# Fitting a nanobody to a greasy, acidic surface

A surface that sets greasy side chains beside charged ones poses a double problem. Nonpolar groups gain from being covered, whereas charged groups pay a price for losing their water, and a binder has to accommodate both at close quarters. The target here, a phosphopantetheine-binding protein from Chthoniobacter, offered such a site: a largely helical face with methionines, leucines and an isoleucine next to several glutamates.

Target sequence: MATQPIPQQGTLEQQLVQLVSERLLETQPGFNADSNLYDSGLDSMAIMQFLILIEEEYGVALPEGELTRQNFSTVRSVAGLVRARISPSA

Starting nanobody (VHH): QVQLQESGGGLVQAGGSLRLSCAVSGIIFRLAVMYWYRQAPGKQRELVAIILPSGLKAYADSAKGRFTISRDNTKNTVYLQMDNLKPEDTAVYYCNARRKGVDYWGQGTQVTVSS

Modelled complex:
């Protein structure tokens, strides 16, 4: 049995755009880090799945207090939350 | 060997209640994300509810207000309390555990709601 890790290519924003478009939401051509996630179908179920994928890929658990509509409006905002919690690089 | 064993399904009249259980072994349960899915004949499997290790929960629109997911980490068990059941809730219900990017599935338990 094998896991399928997400390749860590590009910026954090690019990695999260790819993760969203491949695993989370049905996105339209041109989807990018500034696209409104709720307009792309984000809902409470998708947010939970997003948190699961983030923890698996980056080892980061986002605090409940930061799970706000504003913070989850775009991939860029979510990347900011993730970046703030990634350990300094080795 | 990972095992997920659903139980608690059966036949119930509309308006009634059932509680499904899913006992899990072979993974670190307290770190697993637990899901309930269901599949009616001829339909695609649909997600009903999620519960994270933290206890955060989310529900599909069809389940909101009637179904409650919960977990007991001391018993390695996830539950689905289903209240005010309707004939359209008739389906095979599956538990699913996700740990380290791997999904594990139970065999399903039949829920039949008669009018």

All structures and binding outcomes below came from prediction, not from experiment. Residues are numbered sequentially along each chain, without an antibody numbering scheme.

In the starting model, the binder's Val33, in CDR1, lay against the target's Ile52. Framework Leu47 and the CDR2 residues Ile50, Leu52, Leu56 and Ala58 together covered the target's Ser44, Met45, Met48 and Ile52. In CDR3, Arg98 formed a salt bridge with the target's Glu56 while sitting near the target's Arg23, a like charge. Each trial edited the running best, initially this design, and was judged against it.

## CDR3 and CDR2 along the Ile52 to Glu57 helix

Trial 1. Bearing the G101R substitution, the binder was predicted to bind the target more strongly. Gly101, in CDR3, had only grazed the target's Glu56. Arginine rested against that residue, hydrogen-bonded to its backbone and formed a salt bridge with the target's Glu57. A long side chain ending in a positive charge suits neighbouring carboxylates, which probably explained the gain. G101R was carried forward.

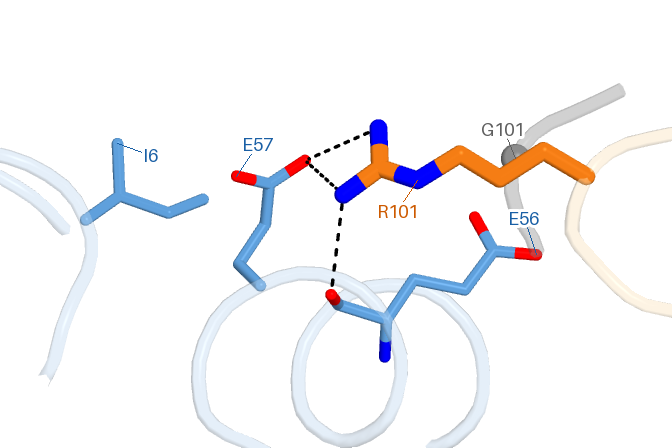
G101R near the target's Glu56 and Glu57, with the old residue in gray, the new side chain in orange and target residues in blue. Throughout, dashed lines are the polar contacts of just the one model drawn; only those that persist from model to model count as bonds in the text.

Trial 2. Per the model, binding after R101N moved downward relative to the running best. Asparagine still touched the target's Glu56, but the backbone hydrogen bond and the salt bridge to Glu57 disappeared. A short, neutral amide appeared to be a poor substitute for a cation at this acidic spot.

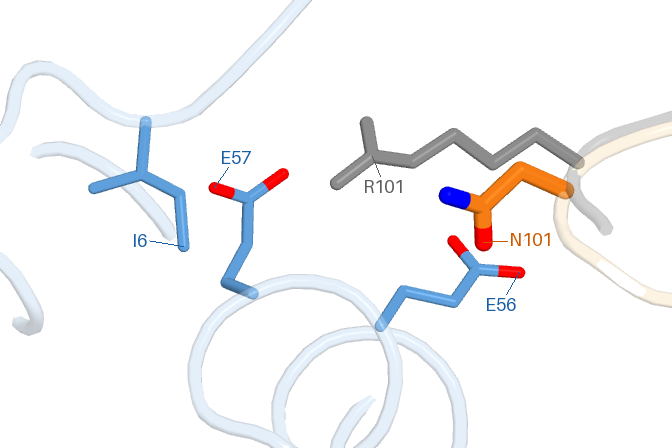
R101N with the target's Ile6, Glu56 and Glu57.

Trial 3. Variant R98K behaved in the prediction as a compromised binder. Lysine at this CDR3 position kept the salt bridge with the target's Glu56 and no longer crowded the positive charge of the target's Arg23, so the contacts did not explain the loss. Arginine's broad, flat guanidinium group may have engaged the carboxylate better than lysine's compact ammonium group could.

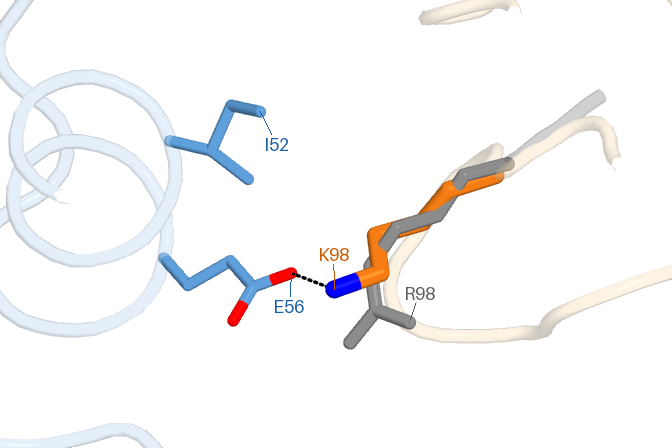
R98K beside the target's Ile52 and Glu56.

Trial 4. With L52R, the binder was expected to hold the target less strongly. The binder's Leu52, in CDR2, had nestled against the target's Met48 and Ile52. Arginine kept those contacts and added a salt bridge to the target's Glu55. One plausible reading was that placing a charge against nonpolar side chains cost more in lost hydration than the ion pair returned. Leucine stayed.

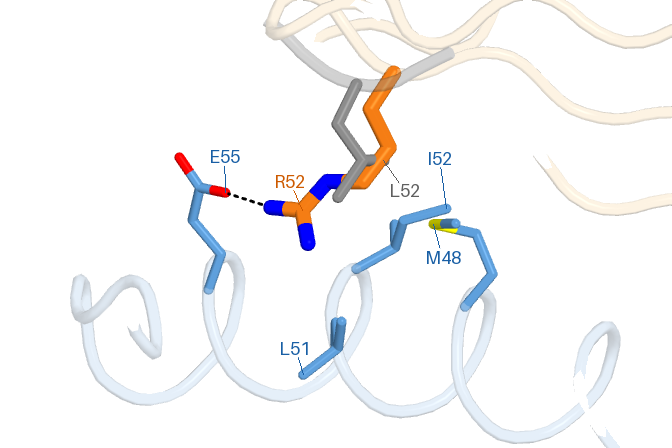
L52R among the target's Met48, Leu51, Ile52 and Glu55.

Trial 5. After R101F, modelled binding fell below that of the running best. The phenyl ring lay against the target's Glu56, but it could supply neither arginine's hydrogen bond to the backbone nor its salt bridge with Glu57. Bulk alone seemed insufficient at this position.

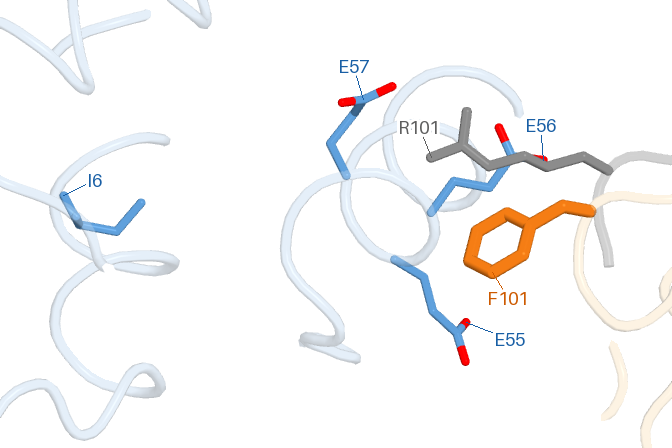
R101F with the target's Glu55, Glu56 and Glu57.

Trial 6. Variant R101K behaved as a binder roughly equivalent to the running best in the model. Lysine gave up the hydrogen bond to the backbone of the target's Glu56, yet still leaned on that residue and paired with Glu57. This suggested that the charge mattered more than the backbone bond. It also showed that the same swap could fare differently at positions 98 and 101. With no clear gain, Arg101 was retained.

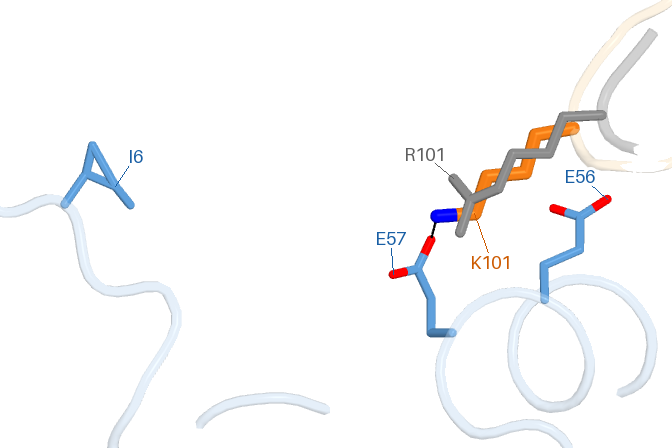
R101K near the target's Glu56 and Glu57.

Trial 7. Carrying R101H, the binder was predicted to bind less strongly. Histidine contacted the target's Glu56 and hydrogen-bonded to it, but the salt bridge with Glu57 was gone. Histidine is shorter than arginine or lysine and mostly uncharged at neutral pH, and its hydrogen bond apparently could not replace an ion pair.

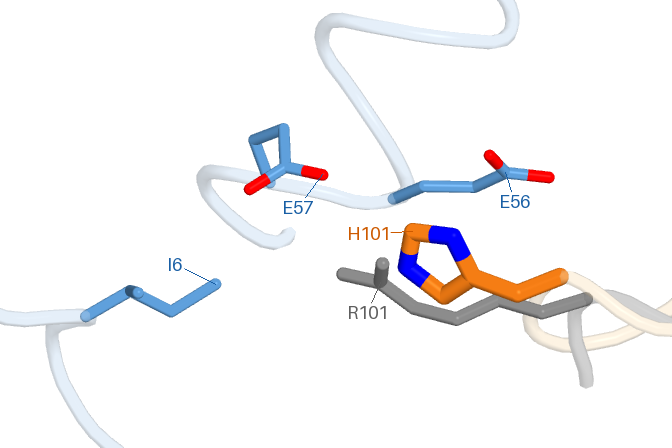
R101H shown with the target's Ile6, Glu56 and Glu57.

## The CDR loops facing Glu55, Glu56, Glu57 and Glu64

Trial 8. Per the model, binding after L31E+P53K moved upward. Neither Leu31 in CDR1 nor Pro53 in CDR2 had made lasting contact with the target. Glu31 made none either, whereas Lys53 reached the target's Glu55 and formed a salt bridge. Unlike L52R, this engaged Glu55 without sacrificing a nonpolar residue in the interface. The bridge was a tempting explanation, but removing a proline can also change a loop's flexibility, and neither edit was tested alone. The credit belonged to the pair, and both joined Arg101 in the running best.

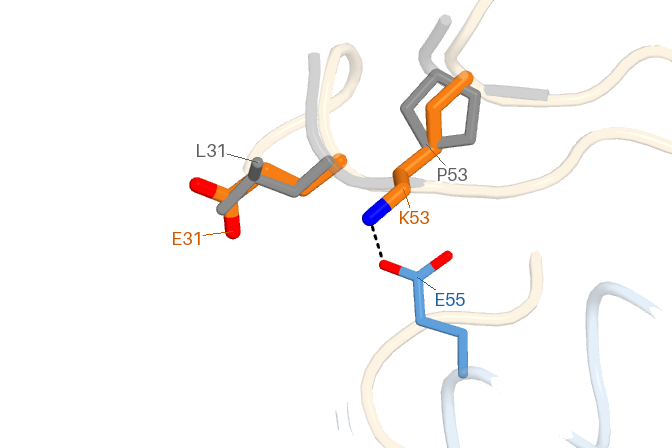
L31E+P53K, with the target's Glu55.

Trial 9. Variant R101G came out of the model as a weaker binder. Restoring the original glycine removed the salt bridge with the target's Glu57 and the hydrogen bond to the backbone of Glu56, leaving only a glancing contact with the latter. The newly added Lys53 and Glu31 had evidently not made Arg101 dispensable.

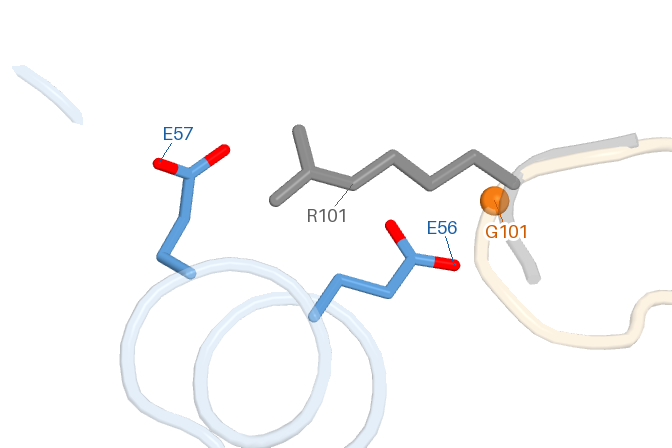
R101G beside the target's Glu56 and Glu57.

Trial 10. Bearing R101K on this updated background, the binder had essentially unchanged predicted strength. Once more, lysine preserved the contact with the target's Glu56 and the ion pair with Glu57 while dropping the backbone hydrogen bond. The repeat supported the inference that either long cation would serve. Arginine remained in place.

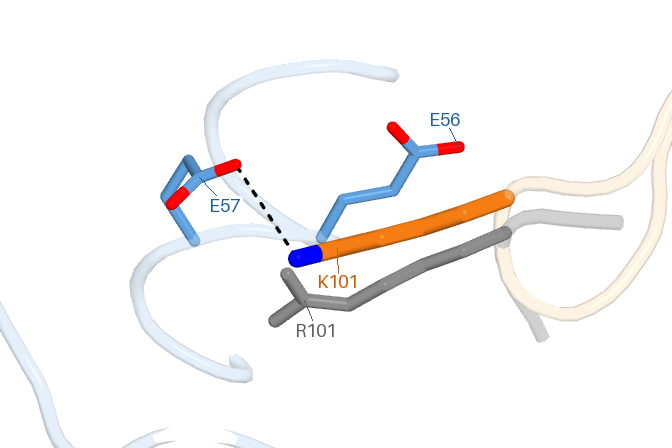
R101K alongside the target's Glu56 and Glu57.

Trial 11. L56R shifted computed binding downward from the running best. The binder's Leu56, in CDR2, had been lying against the target's Met48 and Glu64. Arginine kept those partners, extended to the target's Leu67 and formed a salt bridge with Glu64. The added contacts alone would have suggested a gain. As at binder position 52, the likely difficulty was a strongly hydrated group replacing a leucine in partly greasy surroundings. A nearby carboxylate did not guarantee that a cation would help.

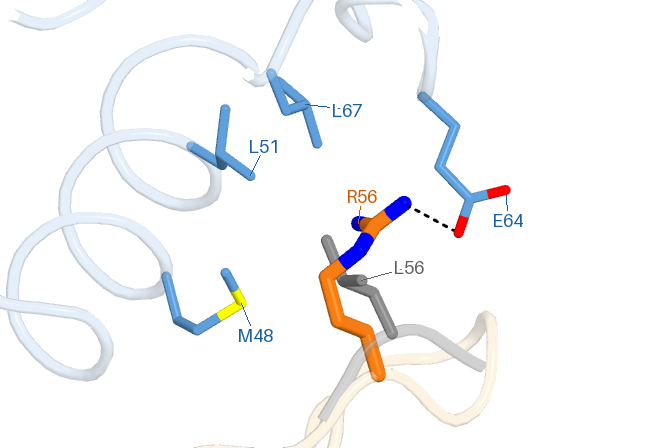
L56R among the target's Met48, Leu51, Glu64 and Leu67.

Trial 12. Variant R101E was predicted to be a severely compromised binder. Glutamate still touched the target's Glu56, but it lost arginine's hydrogen bond and salt bridge and set a negative charge close to both Glu56 and Glu57. Attraction had presumably become repulsion. The series at this position now followed charge: the cations fared best, the neutral residues worse, and the anion far worse.

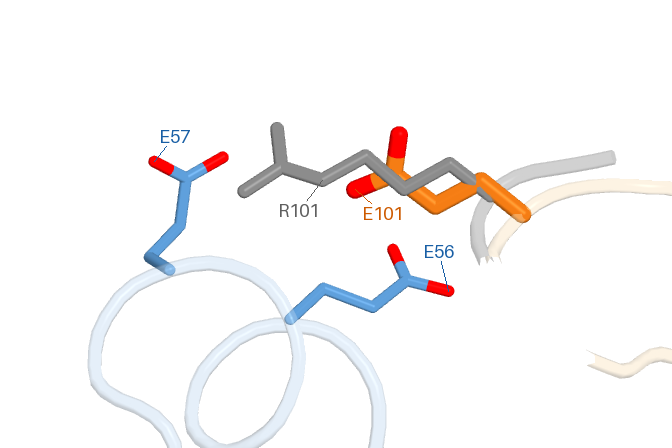
R101E facing the target's Glu56 and Glu57.

Trial 13. With the R98F substitution, the binder was expected to bind far less strongly. Phenylalanine settled against the target's Ile52 and Glu56 and removed the like-charge encounter with Arg23, but it forfeited the salt bridge to Glu56. Covering a carboxylate with a nonpolar ring while taking away its partner was probably costly. Lysine had kept that bridge and suffered less, consistent with a need for positive charge here, best supplied by arginine.

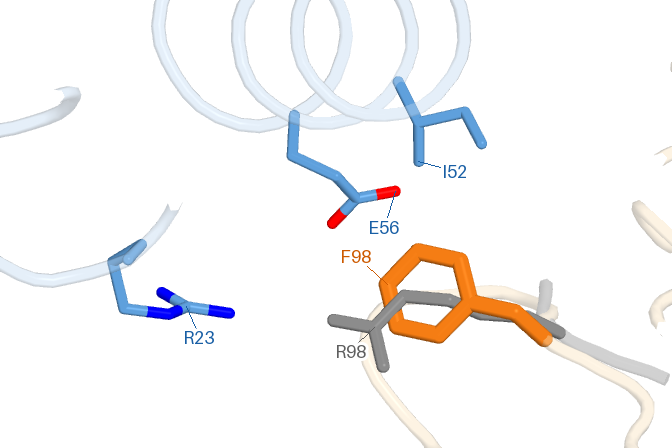
R98F with the target's Arg23, Ile52 and Glu56.

## The surroundings of the target's Ile52 and Glu56

Trial 14. Relative to the running best, modelled binding after Y35M moved upward. Tyr35, in CDR1, had only brushed the target's Gln49 and Ile52. Methionine fitted against Ile52, and the whole binder shifted on the target. The binder's Leu47 moved from the target's Met45 to Met48, and its Ile50 gained contact with the target's Leu51 and Ile52. Meanwhile, the binder's Leu52 left Met48, and Lys53 lost its salt bridge with Glu55.

A slimmer, flexible side chain in place of a rigid ring may have let the nonpolar surfaces seat more snugly. The predicted gain came despite a lost ion pair and probably reflected the whole rearrangement. Y35M was carried forward.

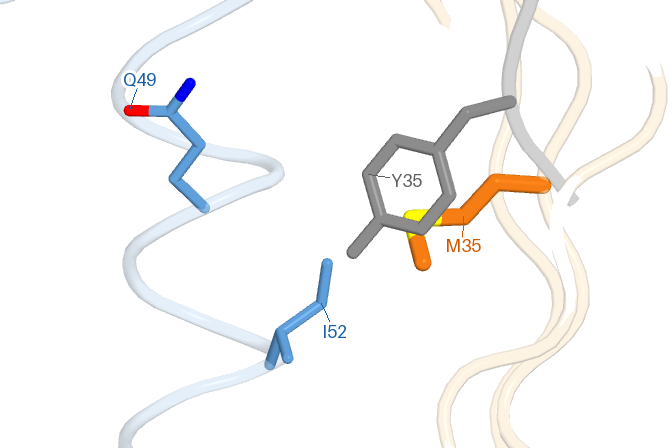
Y35M next to the target's Gln49 and Ile52.

Trial 15. Variant V33L+K53R behaved as a poorer binder in the prediction. In CDR1, Leu33 touched the target's Ile52, as valine had. In CDR2, Lys53 had been resting on the target's Glu55 with a backbone hydrogen bond, and arginine exchanged that bond for a salt bridge. Elsewhere, the binder's Met35 and Leu52 both lost contact with Ile52. The larger leucine may have displaced its neighbours, or arginine may have tugged the loop aside; the two edits could not be separated. Neither was kept.

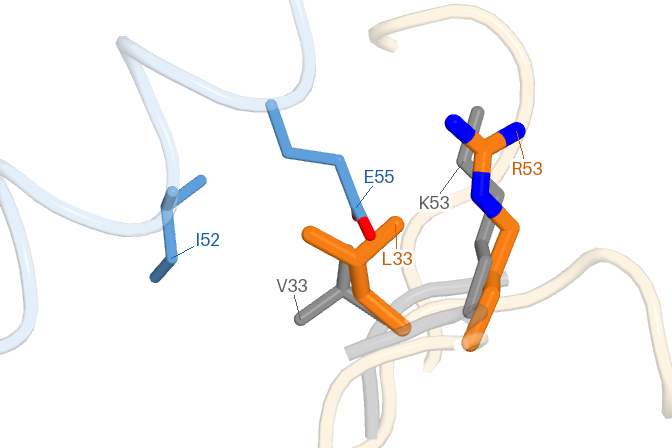
V33L+K53R near the target's Ile52 and Glu55.

Trial 16. Bearing R101G in the Met35 background, the binder was predicted to bind less strongly. In the shifted pose, Arg101 had formed salt bridges with the target's Glu56 and Glu57, although it also sat near the target's Arg23. Glycine left just a faint contact with Glu56. Attraction to the glutamates seemed to outweigh the nearby like charge, so arginine stayed.

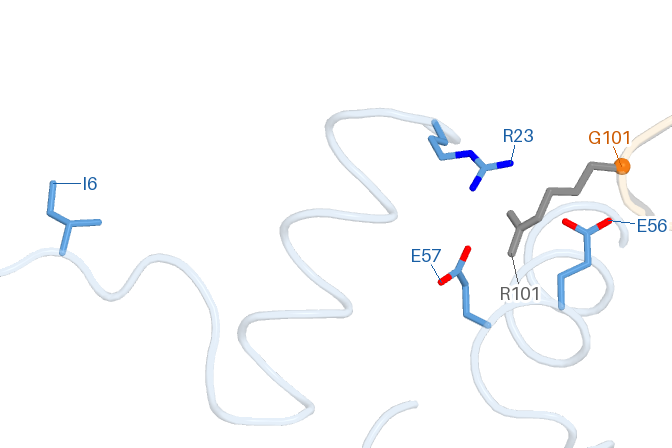
R101G with the target's Arg23, Glu56 and Glu57.

## The whole interface

The best design overall was the one from trial 14, carrying L31E+Y35M+P53K+G101R. It was predicted to bind far better than the start, and its interface was modelled with confidence.

Final sequence: QVQLQESGGGLVQAGGSLRLSCAVSGIIFREAVMMWYRQAPGKQRELVAIILKSGLKAYADSAKGRFTISRDNTKNTVYLQMDNLKPEDTAVYYCNARRKRVDYWGQGTQVTVSS

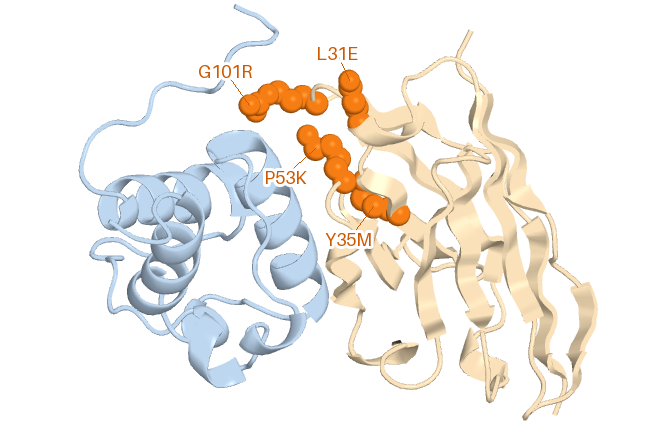
The final complex, with the target in pale blue, the binder in pale orange and side chains that differ from the start as orange spheres.

The predictions favored a nonpolar centre over the target's Met48, Leu51 and Ile52. The binder covered it with Val33, Met35, Leu47, Ile50, Leu52 and Leu56, with methionine preferred to tyrosine at position 35. Leu56 also reached the target's Ala61, Leu62 and Glu64. Around the edge, the binder's Lys53, Lys57 and Asp61 made backbone hydrogen bonds with the target's Glu55, Glu64 and Ser44, respectively, and its Glu46 touched Met45. Lys53 and Glu31 were supported only as a pair.

Opposite the target's Glu56 and Glu57, the predictions favored long, positive side chains in CDR3: arginine at position 98, and arginine or lysine at 101, although lysine was tried there only before the pose shifted. They disfavored neutral residues at 101 and, above all, glutamate at 101 or phenylalanine at 98. They also argued against trading the binder's Leu52 or Leu56 for arginine, and against V33L+K53R, even though each of these changes added a salt bridge. In these models, positive charge paid off where it met the acidic patch and left the nonpolar packing intact.